# Redesigning a minibinder against a DUF995 domain-containing protein

The target is a DUF995 domain-containing protein from Phyllobacteriaceae, and the binder is a 70-residue minibinder.

Target sequence: MKTSYTNQETSGHGRFHGWFRGVSCILAGLVLSSGQVWATEQTVVPQNARVMTGVELYTLYRDKSWRWADGAGLMQDDGRTFKAVAGSGASTTWAEGRWIVTDSGKLCFKAAWHTQAGTFPDKTCFSHKTHDGTVYQKKEPSGDWYVFKNAEPTDDDEFNKLVREDLVSAELEAMQDPPQDKHVQ

Starting binder sequence: MKTLVEKMMEILKNVEDYDYEFEDEEDGGIDISIALKGASDETRLEVYRLLNAMSKEDREELKRELERRK

Computed backbone of the complex, before any changes:
Amino acid sequence: MKTSYTNQETSGHGRFHGWFRGVSCILAGLVLSSGQVWATEQTVVPQNARVMTGVELYTLYRDKSWRWADGAGLMQDDGRTFKAVAGSGASTTWAEGRWIVTDSGKLCFKAAWHTQAGTFPDKTCFSHKTHDGTVYQKKEPSGDWYVFKNAEPTDDDEFNKLVREDLVSAELEAMQDPPQDKHVQ
Amino acid sequence: MKTLVEKMMEILKNVEDYDYEFEDEEDGGIDISIALKGASDETRLEVYRLLNAMSKEDREELKRELERRK
């Protein structure tokens, strides 16, 4: 048995919020919980913080993979394609769709998630505000605000999970198509 | 003198391919997202700068133009 990506049970019930449950490690992630203990029980977003623009969000996210505890999402620039994998083993889920940025400060993933229970559309959005170089983020609709990126970078910034590396496409292609000789002609 | 919508449609005419989505805003307006294939970084940034400069009225006009061209 060679399929080493078996066994990861994607938690949750496979509804159109399944990815947020299967990837809710970002919100339940240890980094955010650490901030929660004393800094983010009530992260205070300055009242004069500005909603980020679509240009700013596009620049921030394009051609990056956002790592989470059990997977990653890729914001591919060309065509603004979103690709994602989560979980491991036979329970690995994957998604394709579009990442969207707006002048209302939102980054959204609008994608079909493929799970053992079926394929489910999902839309997950994050809101952004900025003040003095600090970026604040909130998962919609009911998440709390937290610091996504400090003006002076720290090792614990969630922003550090955005990497200029494609962490997704090779695994996704293997899951969708049989390998084929890419060097033929 | 070209309007913002006319500038946008001129850019979109000259790209390899594009698509669009509309997002509802809480104030009853719309936001518009445009996906470009094969465009340069400069062109992609210009598209977002144009969208940022658009009024509610401009966005309604852009929506009409995008739907007409399809």

Both the complexes and the binding outcomes described here were computed from models of target and binder together; none of it was measured at the bench.

## Variant 1: R44K

The first variant carried a single mutation, R44K, in helix 2 of the binder. In terms of binding the target, R44K presumably left the binder on par with the running best, which at this point was the starting design, and that design was kept. The original R44 lay against the target's Y58 and D77, formed salt bridges with D77 and D78, and its side chain hydrogen-bonded to the backbone of D77. K44 still lay against Y58 and D77 and kept the salt bridge with D77, but the one with D78 and the hydrogen bond were gone. Lysine preserves the positive charge facing this acidic patch, which probably explains why so little changed.

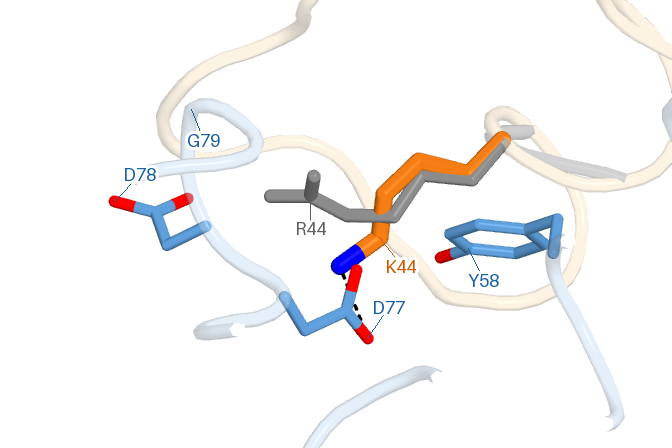
Close-up of R44K, with the old side chain in gray, the new one in orange and the target's Y58, D77, D78 and G79 in blue. Dashes in these pictures mark polar contacts in a single prediction; the text follows the consensus of the predictions, so the two can differ.

## Variant 2: K37E

The next mutation, K37E, was in strand 2 of the binder. Following K37E, the target was predicted to be bound worse than by the running best, so the starting design stayed in place. K37 had rested against the target's G79, whereas E37 made no lasting contact with the target at all. Farther away, the binder's N52 lost its backbone hydrogen bond to D103 and its packing against that residue. The likely reason is charge: G79 follows directly after D77 and D78, and a glutamate is a poor neighbor for two aspartates.

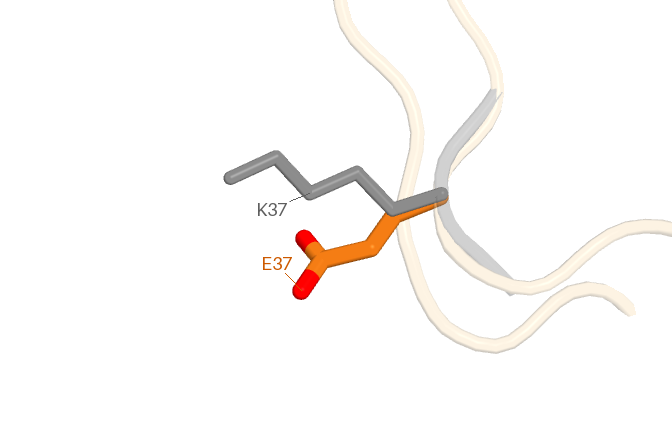
Close-up of K37E, with the old binder laid onto the new pose; no target residue is close enough to be drawn.

## Variant 3: K37M

The same position was then changed to methionine, K37M. For the K37M variant, binding to the target probably deteriorated, and the running best was again unchanged. Unlike the glutamate, M37 kept the contact with the target's G79. The binder's N52, however, lost the same backbone hydrogen bond and packing at D103 as before. Since a side chain that still touched G79 did not rescue binding, the lysine's positive charge near the target's acidic loop may be what counts here, though the contacts alone do not prove it.

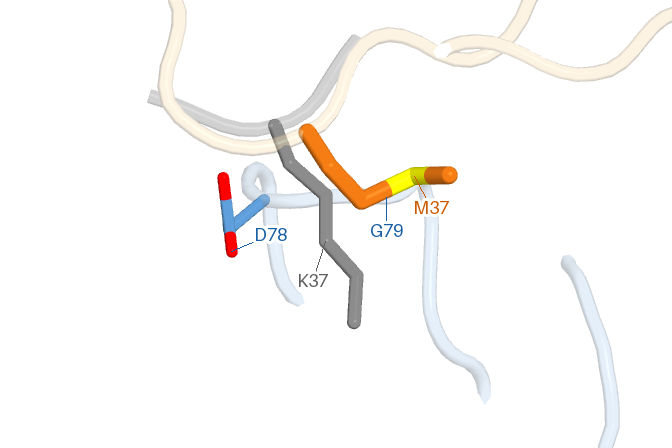
Close-up of K37M, with the target's D78 and G79.

## Variant 4: A35Y/D41N/R44E

Three mutations came together here: A35Y in strand 2, and D41N and R44E in helix 2. It seems that A35Y/D41N/R44E, when placed in the running best, was highly unfavorable to binding according to the prediction, and the starting design was retained. Before the change, A35 sat against the target's G79, R80 and R98. D41 formed a salt bridge with R62 while lying close to D77, another acid, and R44 paired with D77 and D78. The model gave no trustworthy placement for the mutated binder, so the new contacts cannot be read. R44E is a plausible contributor, because it sets a negative charge before two aspartates, but the three effects were not separated.

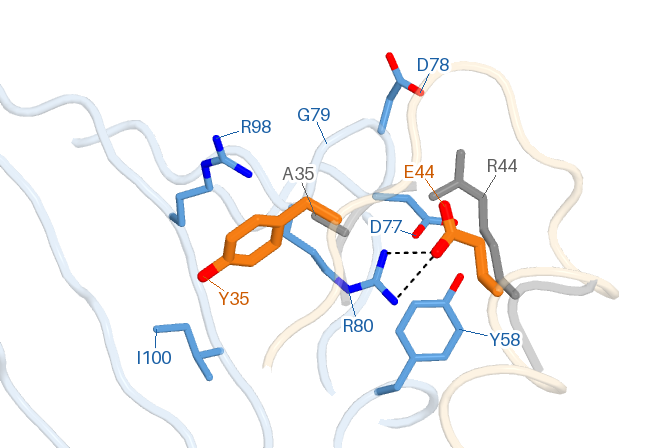
Close-up of R44E and A35Y, with the target's Y58, D77, D78, G79, R80, R98 and I100.

## Variant 5: E23M/S33G/A35F/R44E

This variant combined E23M in strand 1, S33G and A35F in strand 2, and R44E in helix 2. The E23M/S33G/A35F/R44E variant was predicted to be a much weaker binder than the running best, and it was set aside. E23 had held a salt bridge with the target's K123; M23 lay against I100 instead. S33 had only grazed R80, I100 and V101, and G33 made no lasting contact. F35 stayed against R80 and R98 but left G79. E44 still touched Y58 and gained a salt bridge with R80, yet it sat near D77 with the same charge. Elsewhere, the binder's E21 picked up a salt bridge with K110, I34 lost its backbone hydrogen bond to R80, and N52 lost its side-chain hydrogen bond to D103. The forfeited K123 salt bridge and the acid near D77 both fit the outcome, but neither can be singled out.

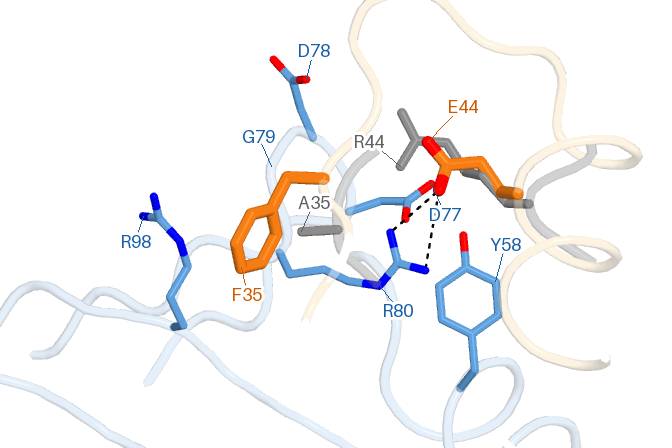
Close-up of R44E and A35F, with the target's Y58, D77, D78, G79, R80 and R98.

## Variant 6: E21N/R44E/L45P

The mutations here were E21N in strand 1, with R44E and L45P side by side in helix 2. Upon E21N/R44E/L45P, the complex with the target was predicted to form far less readily, and the starting design remained the running best. E21 had made only light contact with the target's R98, I100 and K110, R44 had its pairings with D77 and D78, and L45 lay against Y58. Once more the model offered no dependable pose. Proline tends to disrupt a helix when placed inside one, so L45P may have disturbed the very helix that faces Y58, although R44E was present as well.

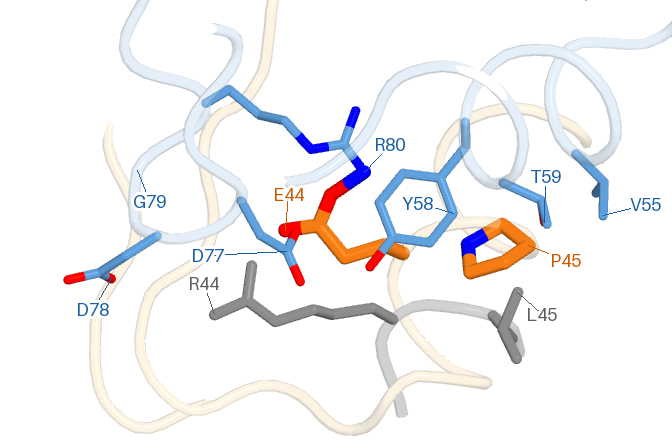
Close-up of R44E and L45P, with the target's V55, Y58, T59, D77, D78, G79 and R80.

## Variant 7: D41V

A single mutation followed, D41V, at the start of helix 2. In terms of binding the target, D41V presumably made the binder superior to the running best, and it was carried forward. D41 had a salt bridge with the target's R62 but also lay close to D77, which bears the same charge. V41 gave up the salt bridge and simply rested against R62. The binder's Y48 also lost its hydrogen bond to R80. On paper this is a net loss of polar contacts, so the gain probably came from removing an acid from the neighborhood of D77.

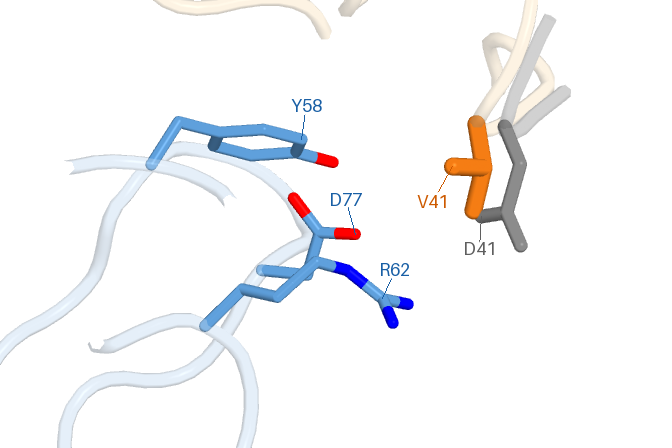
Close-up of D41V, with the target's Y58, R62 and D77.

## Variant 8: S33D

On the D41V background, S33D was tried in strand 2. Following S33D, the target was predicted to be bound worse than by the running best, so D41V alone stayed in front. S33 had only skimmed the target's R80, I100, V101 and T102. D33 did much more: it formed a salt bridge with R80, lay against I100, and its side chain hydrogen-bonded to the backbone of V101. In exchange, the binder's E21 lost its salt bridge with R98, I34 its backbone hydrogen bond to R80, and K37 its packing on G79. The new local contacts apparently did not pay for those losses.

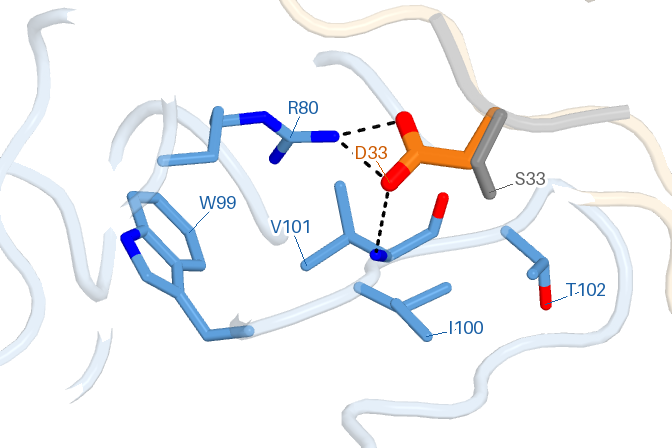
Close-up of S33D, with the target's R80, W99, I100, V101 and T102.

## Variant 9: L36H/G38K/R44F/N52T

Four mutations were made at once: L36H in strand 2, G38K in the loop after it, and R44F and N52T in helix 2. For the L36H/G38K/R44F/N52T variant, binding to the target probably deteriorated severely, and the running best did not change. L36 had paired with the target's G79 backbone to backbone, and G38 had a backbone hydrogen bond to D78. R44 had its contacts with Y58, D77 and D78, and N52 held D103 through both its backbone and its side chain. No reliable pose emerged, so it cannot be said which of these contacts survived or which mutation did the damage.

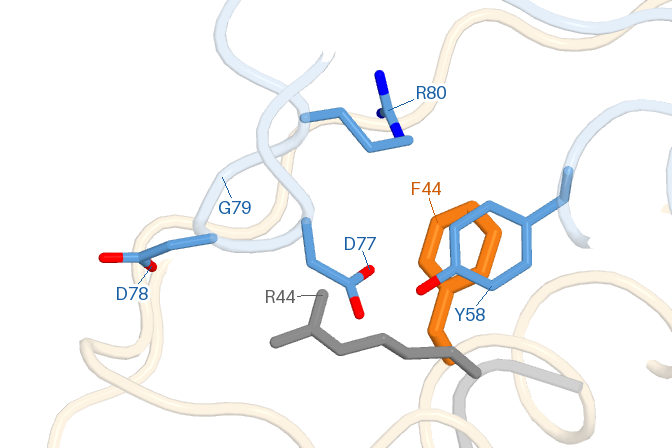
Close-up of R44F, with the target's Y58, D77, D78, G79 and R80.

## Variant 10: S33D/L36M/Y48L/E67K

S33D returned here in company: L36M beside it in strand 2, Y48L in helix 2 and E67K in helix 3. It seems that S33D/L36M/Y48L/E67K, when placed in the running best, was favorable to binding by prediction, and all four mutations were carried forward. D33 again formed its salt bridge with the target's R80 and its side-chain hydrogen bond to the backbone of V101, and it lay against I100 and V101. M36 kept the backbone pairing with G79. L48 stayed against G54, V55 and Y58 but gave up V101, while position 67 touched nothing on the target before or after. The binder's E21 and A35 now packed against R98, although I34 and K37 lost the same contacts as with S33D alone. Something among the three companions probably offset the cost of S33D, but which one is unresolved.

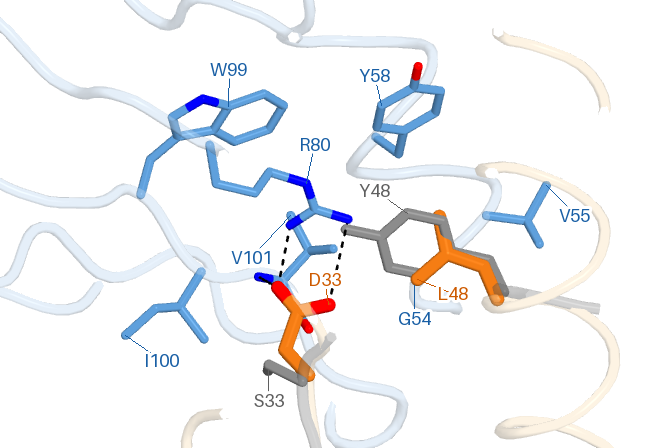
Close-up of Y48L and S33D, with the target's G54, V55, Y58, R80, W99, I100 and V101.

## Variant 11: E21L

The single mutation E21L changed a strand 1 residue. The E21L variant of this binder was predicted to be no different from the running best in binding, so E21 was kept. E21 had packed against the target's R98 and I100 and formed salt bridges with R98 and K110. L21 retained only the contact with I100. Leucine's greasy side chain suits I100, which may have balanced the missing charge pairs.

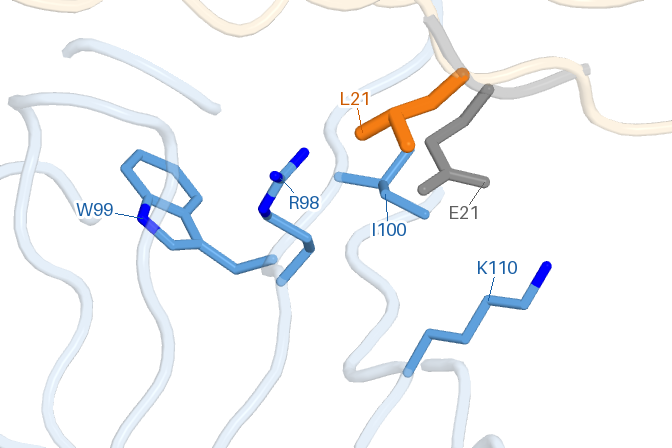
Close-up of E21L, with the target's R98, W99, I100 and K110.

## Variant 12: E23A/D33E/A35I

This variant joined E23A in strand 1 with D33E and A35I in strand 2. Upon E23A/D33E/A35I, the complex with the target was predicted to form less readily, and the running best stood. A23 reached nothing, so the salt bridge to the target's K123 disappeared. E33 held on to R80 and I100 but lost both V101 contacts, including the hydrogen bond to its backbone. I35 touched G79 as well as R80 and R98, and K37 regained G79. The binder's E21 lost its packing on R98 and I100, and L48 its packing on G54. The missing charge at position 23 and the longer acid at 33 are both reasonable suspects.

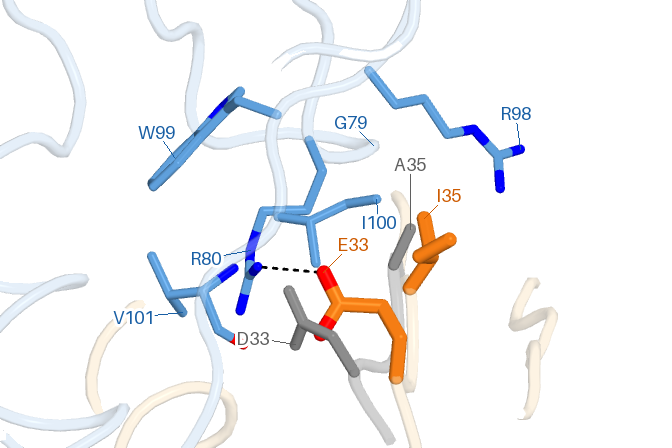
Close-up of D33E and A35I, with the target's G79, R80, R98, W99, I100 and V101.

## Variant 13: E25K/R44N/N52H

The mutations were E25K in strand 1, and R44N and N52H in helix 2. In terms of binding the target, E25K/R44N/N52H presumably made the binder superior to the running best, and all three were carried forward. Position 25 only brushed the target's S104, before and after. N44 kept Y58 but dropped every contact with D77 and D78. H52 preserved all that N52 had done at D103: the backbone hydrogen bond, the side-chain hydrogen bond and the packing. The binder's L48 regained V101, while R59 lost its salt bridge with D103. These contacts do not account for the gain; replacing an acid with a base at position 25, near D103, may have helped.

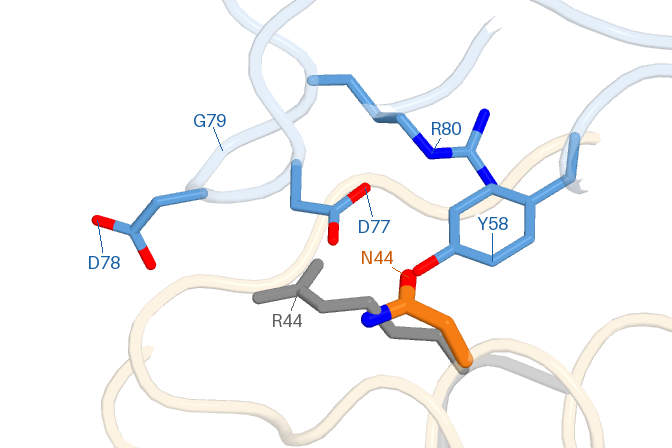
Close-up of R44N, with the target's Y58, D77, D78, G79 and R80.

## Variant 14: A35V

Next came A35V alone, in strand 2. Following A35V, the target was predicted to be bound as well as by the running best, and A35 was retained. V35 lay against the target's R80 and R98, just as the alanine had. Nearby, the binder's E21 traded its packing on R98 for packing on K110. Valine is only slightly larger than alanine, so a small effect is unsurprising.

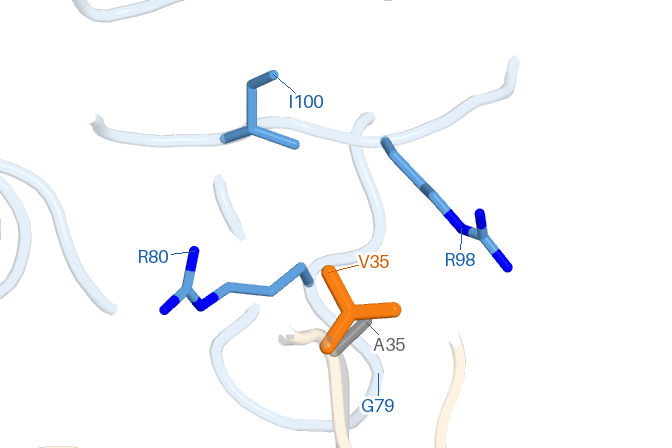
Close-up of A35V, with the target's G79, R80, R98 and I100.

## Variant 15: G38R/L48D/L51R

This variant paired G38R in the loop with L48D and L51R in helix 2. For the G38R/L48D/L51R variant, binding to the target probably deteriorated severely, and the running best was unchanged. R38 kept the backbone hydrogen bond to the target's D78. L48 had been nestled among G54, V55, Y58 and V101; D48 kept only V55 and added a salt bridge with R80. R51 hydrogen-bonded through its side chain to the backbone of V101, but sat near R80 with like charge. The binder's D33 shifted toward R98 and lost its hydrogen bond to V101, and E21 let go of R98. A charged side chain in place of leucine against V55 and Y58 is a likely part of the problem.

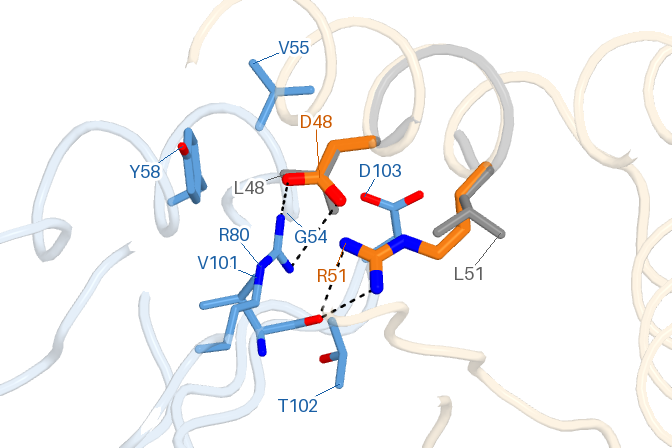
Close-up of L48D and L51R, with the target's G54, V55, Y58, R80, V101, T102 and D103.

## Variant 16: D33F/V41K/L48Y/H52D

Four mutations were combined: D33F in strand 2, and V41K, L48Y and H52D in helix 2. It seems that D33F/V41K/L48Y/H52D, when placed in the running best, was strongly unfavorable to binding by prediction, and it was dropped. F33 packed on the target's R80, R98 and I100 but lost the salt bridge and the hydrogen bond that D33 had made. K41 lay against R62, a like charge. Y48 kept the leucine's neighbors and added a hydrogen bond to R80. D52 moved to T53, G54 and V55, close to D103 and of the same charge. Elsewhere, the binder's K25 gained a salt bridge with D103, while E21 lost R98 and I100. New charge clashes at R62 and D103 probably contributed, in shares that cannot be told apart.

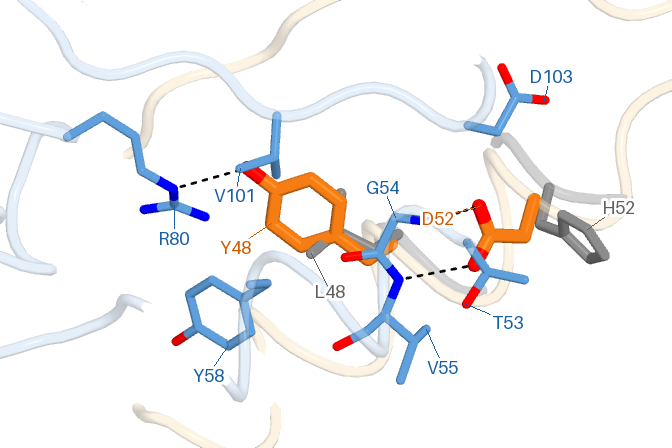
Close-up of L48Y and H52D, with the target's T53, G54, V55, Y58, R80, V101 and D103.

## Variant 17: K25R/L45Y/L48I

The last variant carried K25R in strand 1, with L45Y and L48I in helix 2. The K25R/L45Y/L48I variant was predicted to be no different from the running best in binding, so it was not adopted. R25 brushed the target's S104 as the lysine had. Y45 lay against V55, Y58 and T59 and hydrogen-bonded to T59, whereas L45 had touched only Y58. I48 kept G54, V55 and Y58 but lost V101. The substitutions largely conserved charge and hydrophobic character, which fits an even result.

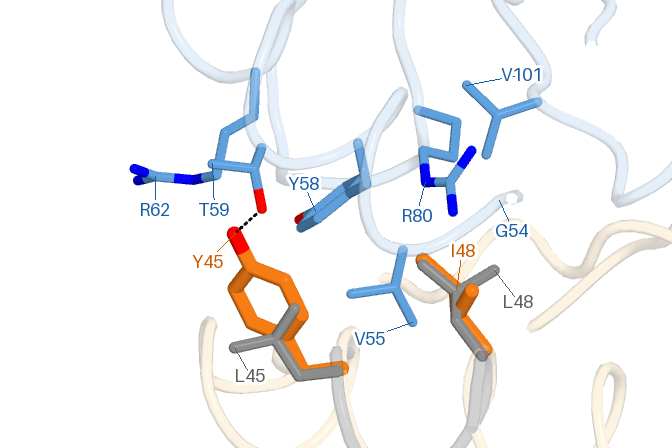
Close-up of L48I and L45Y, with the target's G54, V55, Y58, T59, R62, R80 and V101.

## The best design

The best design was therefore the one reached with E25K/R44N/N52H, which also carried D41V and S33D/L36M/Y48L/E67K. It was predicted to bind far better than the starting design.

Final binder sequence: MKTLVEKMMEILKNVEDYDYEFEDKEDGGIDIDIAMKGASVETNLEVLRLLHAMSKEDREELKRELKRRK

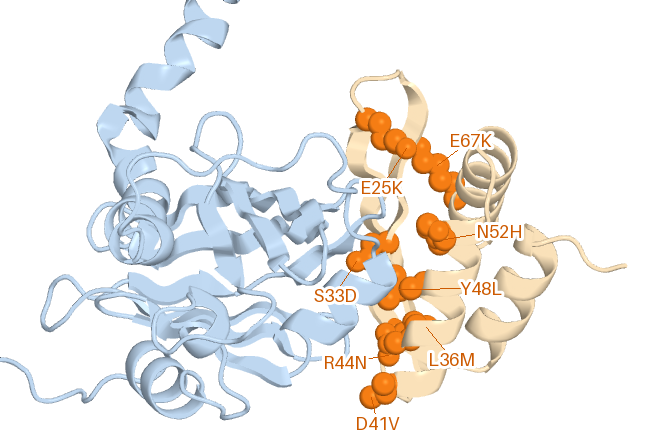
The whole final complex, with the target in pale blue, the binder in pale orange and the side chains that differ from the start as orange spheres.

## What this target wants from a binder

The predictions favor a binder that matches the target's charges while keeping a hydrophobic patch on helix 2. On the strands, acids suit the target's basic residues: D19 pairs with R98, E23 with K123 and D33 with R80. E23 was lost only in variants that did worse, always alongside other mutations. D33 comes with a caution, since it hurt on its own and helped only in company. E21 is more forgiving, as leucine did equally well there.

Near the target's D77 and D78, the predictions favor avoiding acids. K37 is best left as lysine, since both single replacements did worse, and in the final model it pairs with D78. Position 41 preferred valine to aspartate. Position 44 tolerated lysine and accepted asparagine within an improved combination, while glutamate appeared only in variants that did far worse.

Facing G54, V55 and Y58, position 48 calls for a hydrophobic side chain such as leucine or isoleucine, and aspartate there is best avoided. Position 45 can be leucine or, judging by one combination, tyrosine; proline is a risk. Position 35 should stay small: alanine and valine were equivalent, while larger residues appeared only in losing combinations. At position 52, asparagine or histidine can hold D103, whereas aspartate brings a like charge. Glycine at 38 is the safer choice, though its replacements were never tested alone.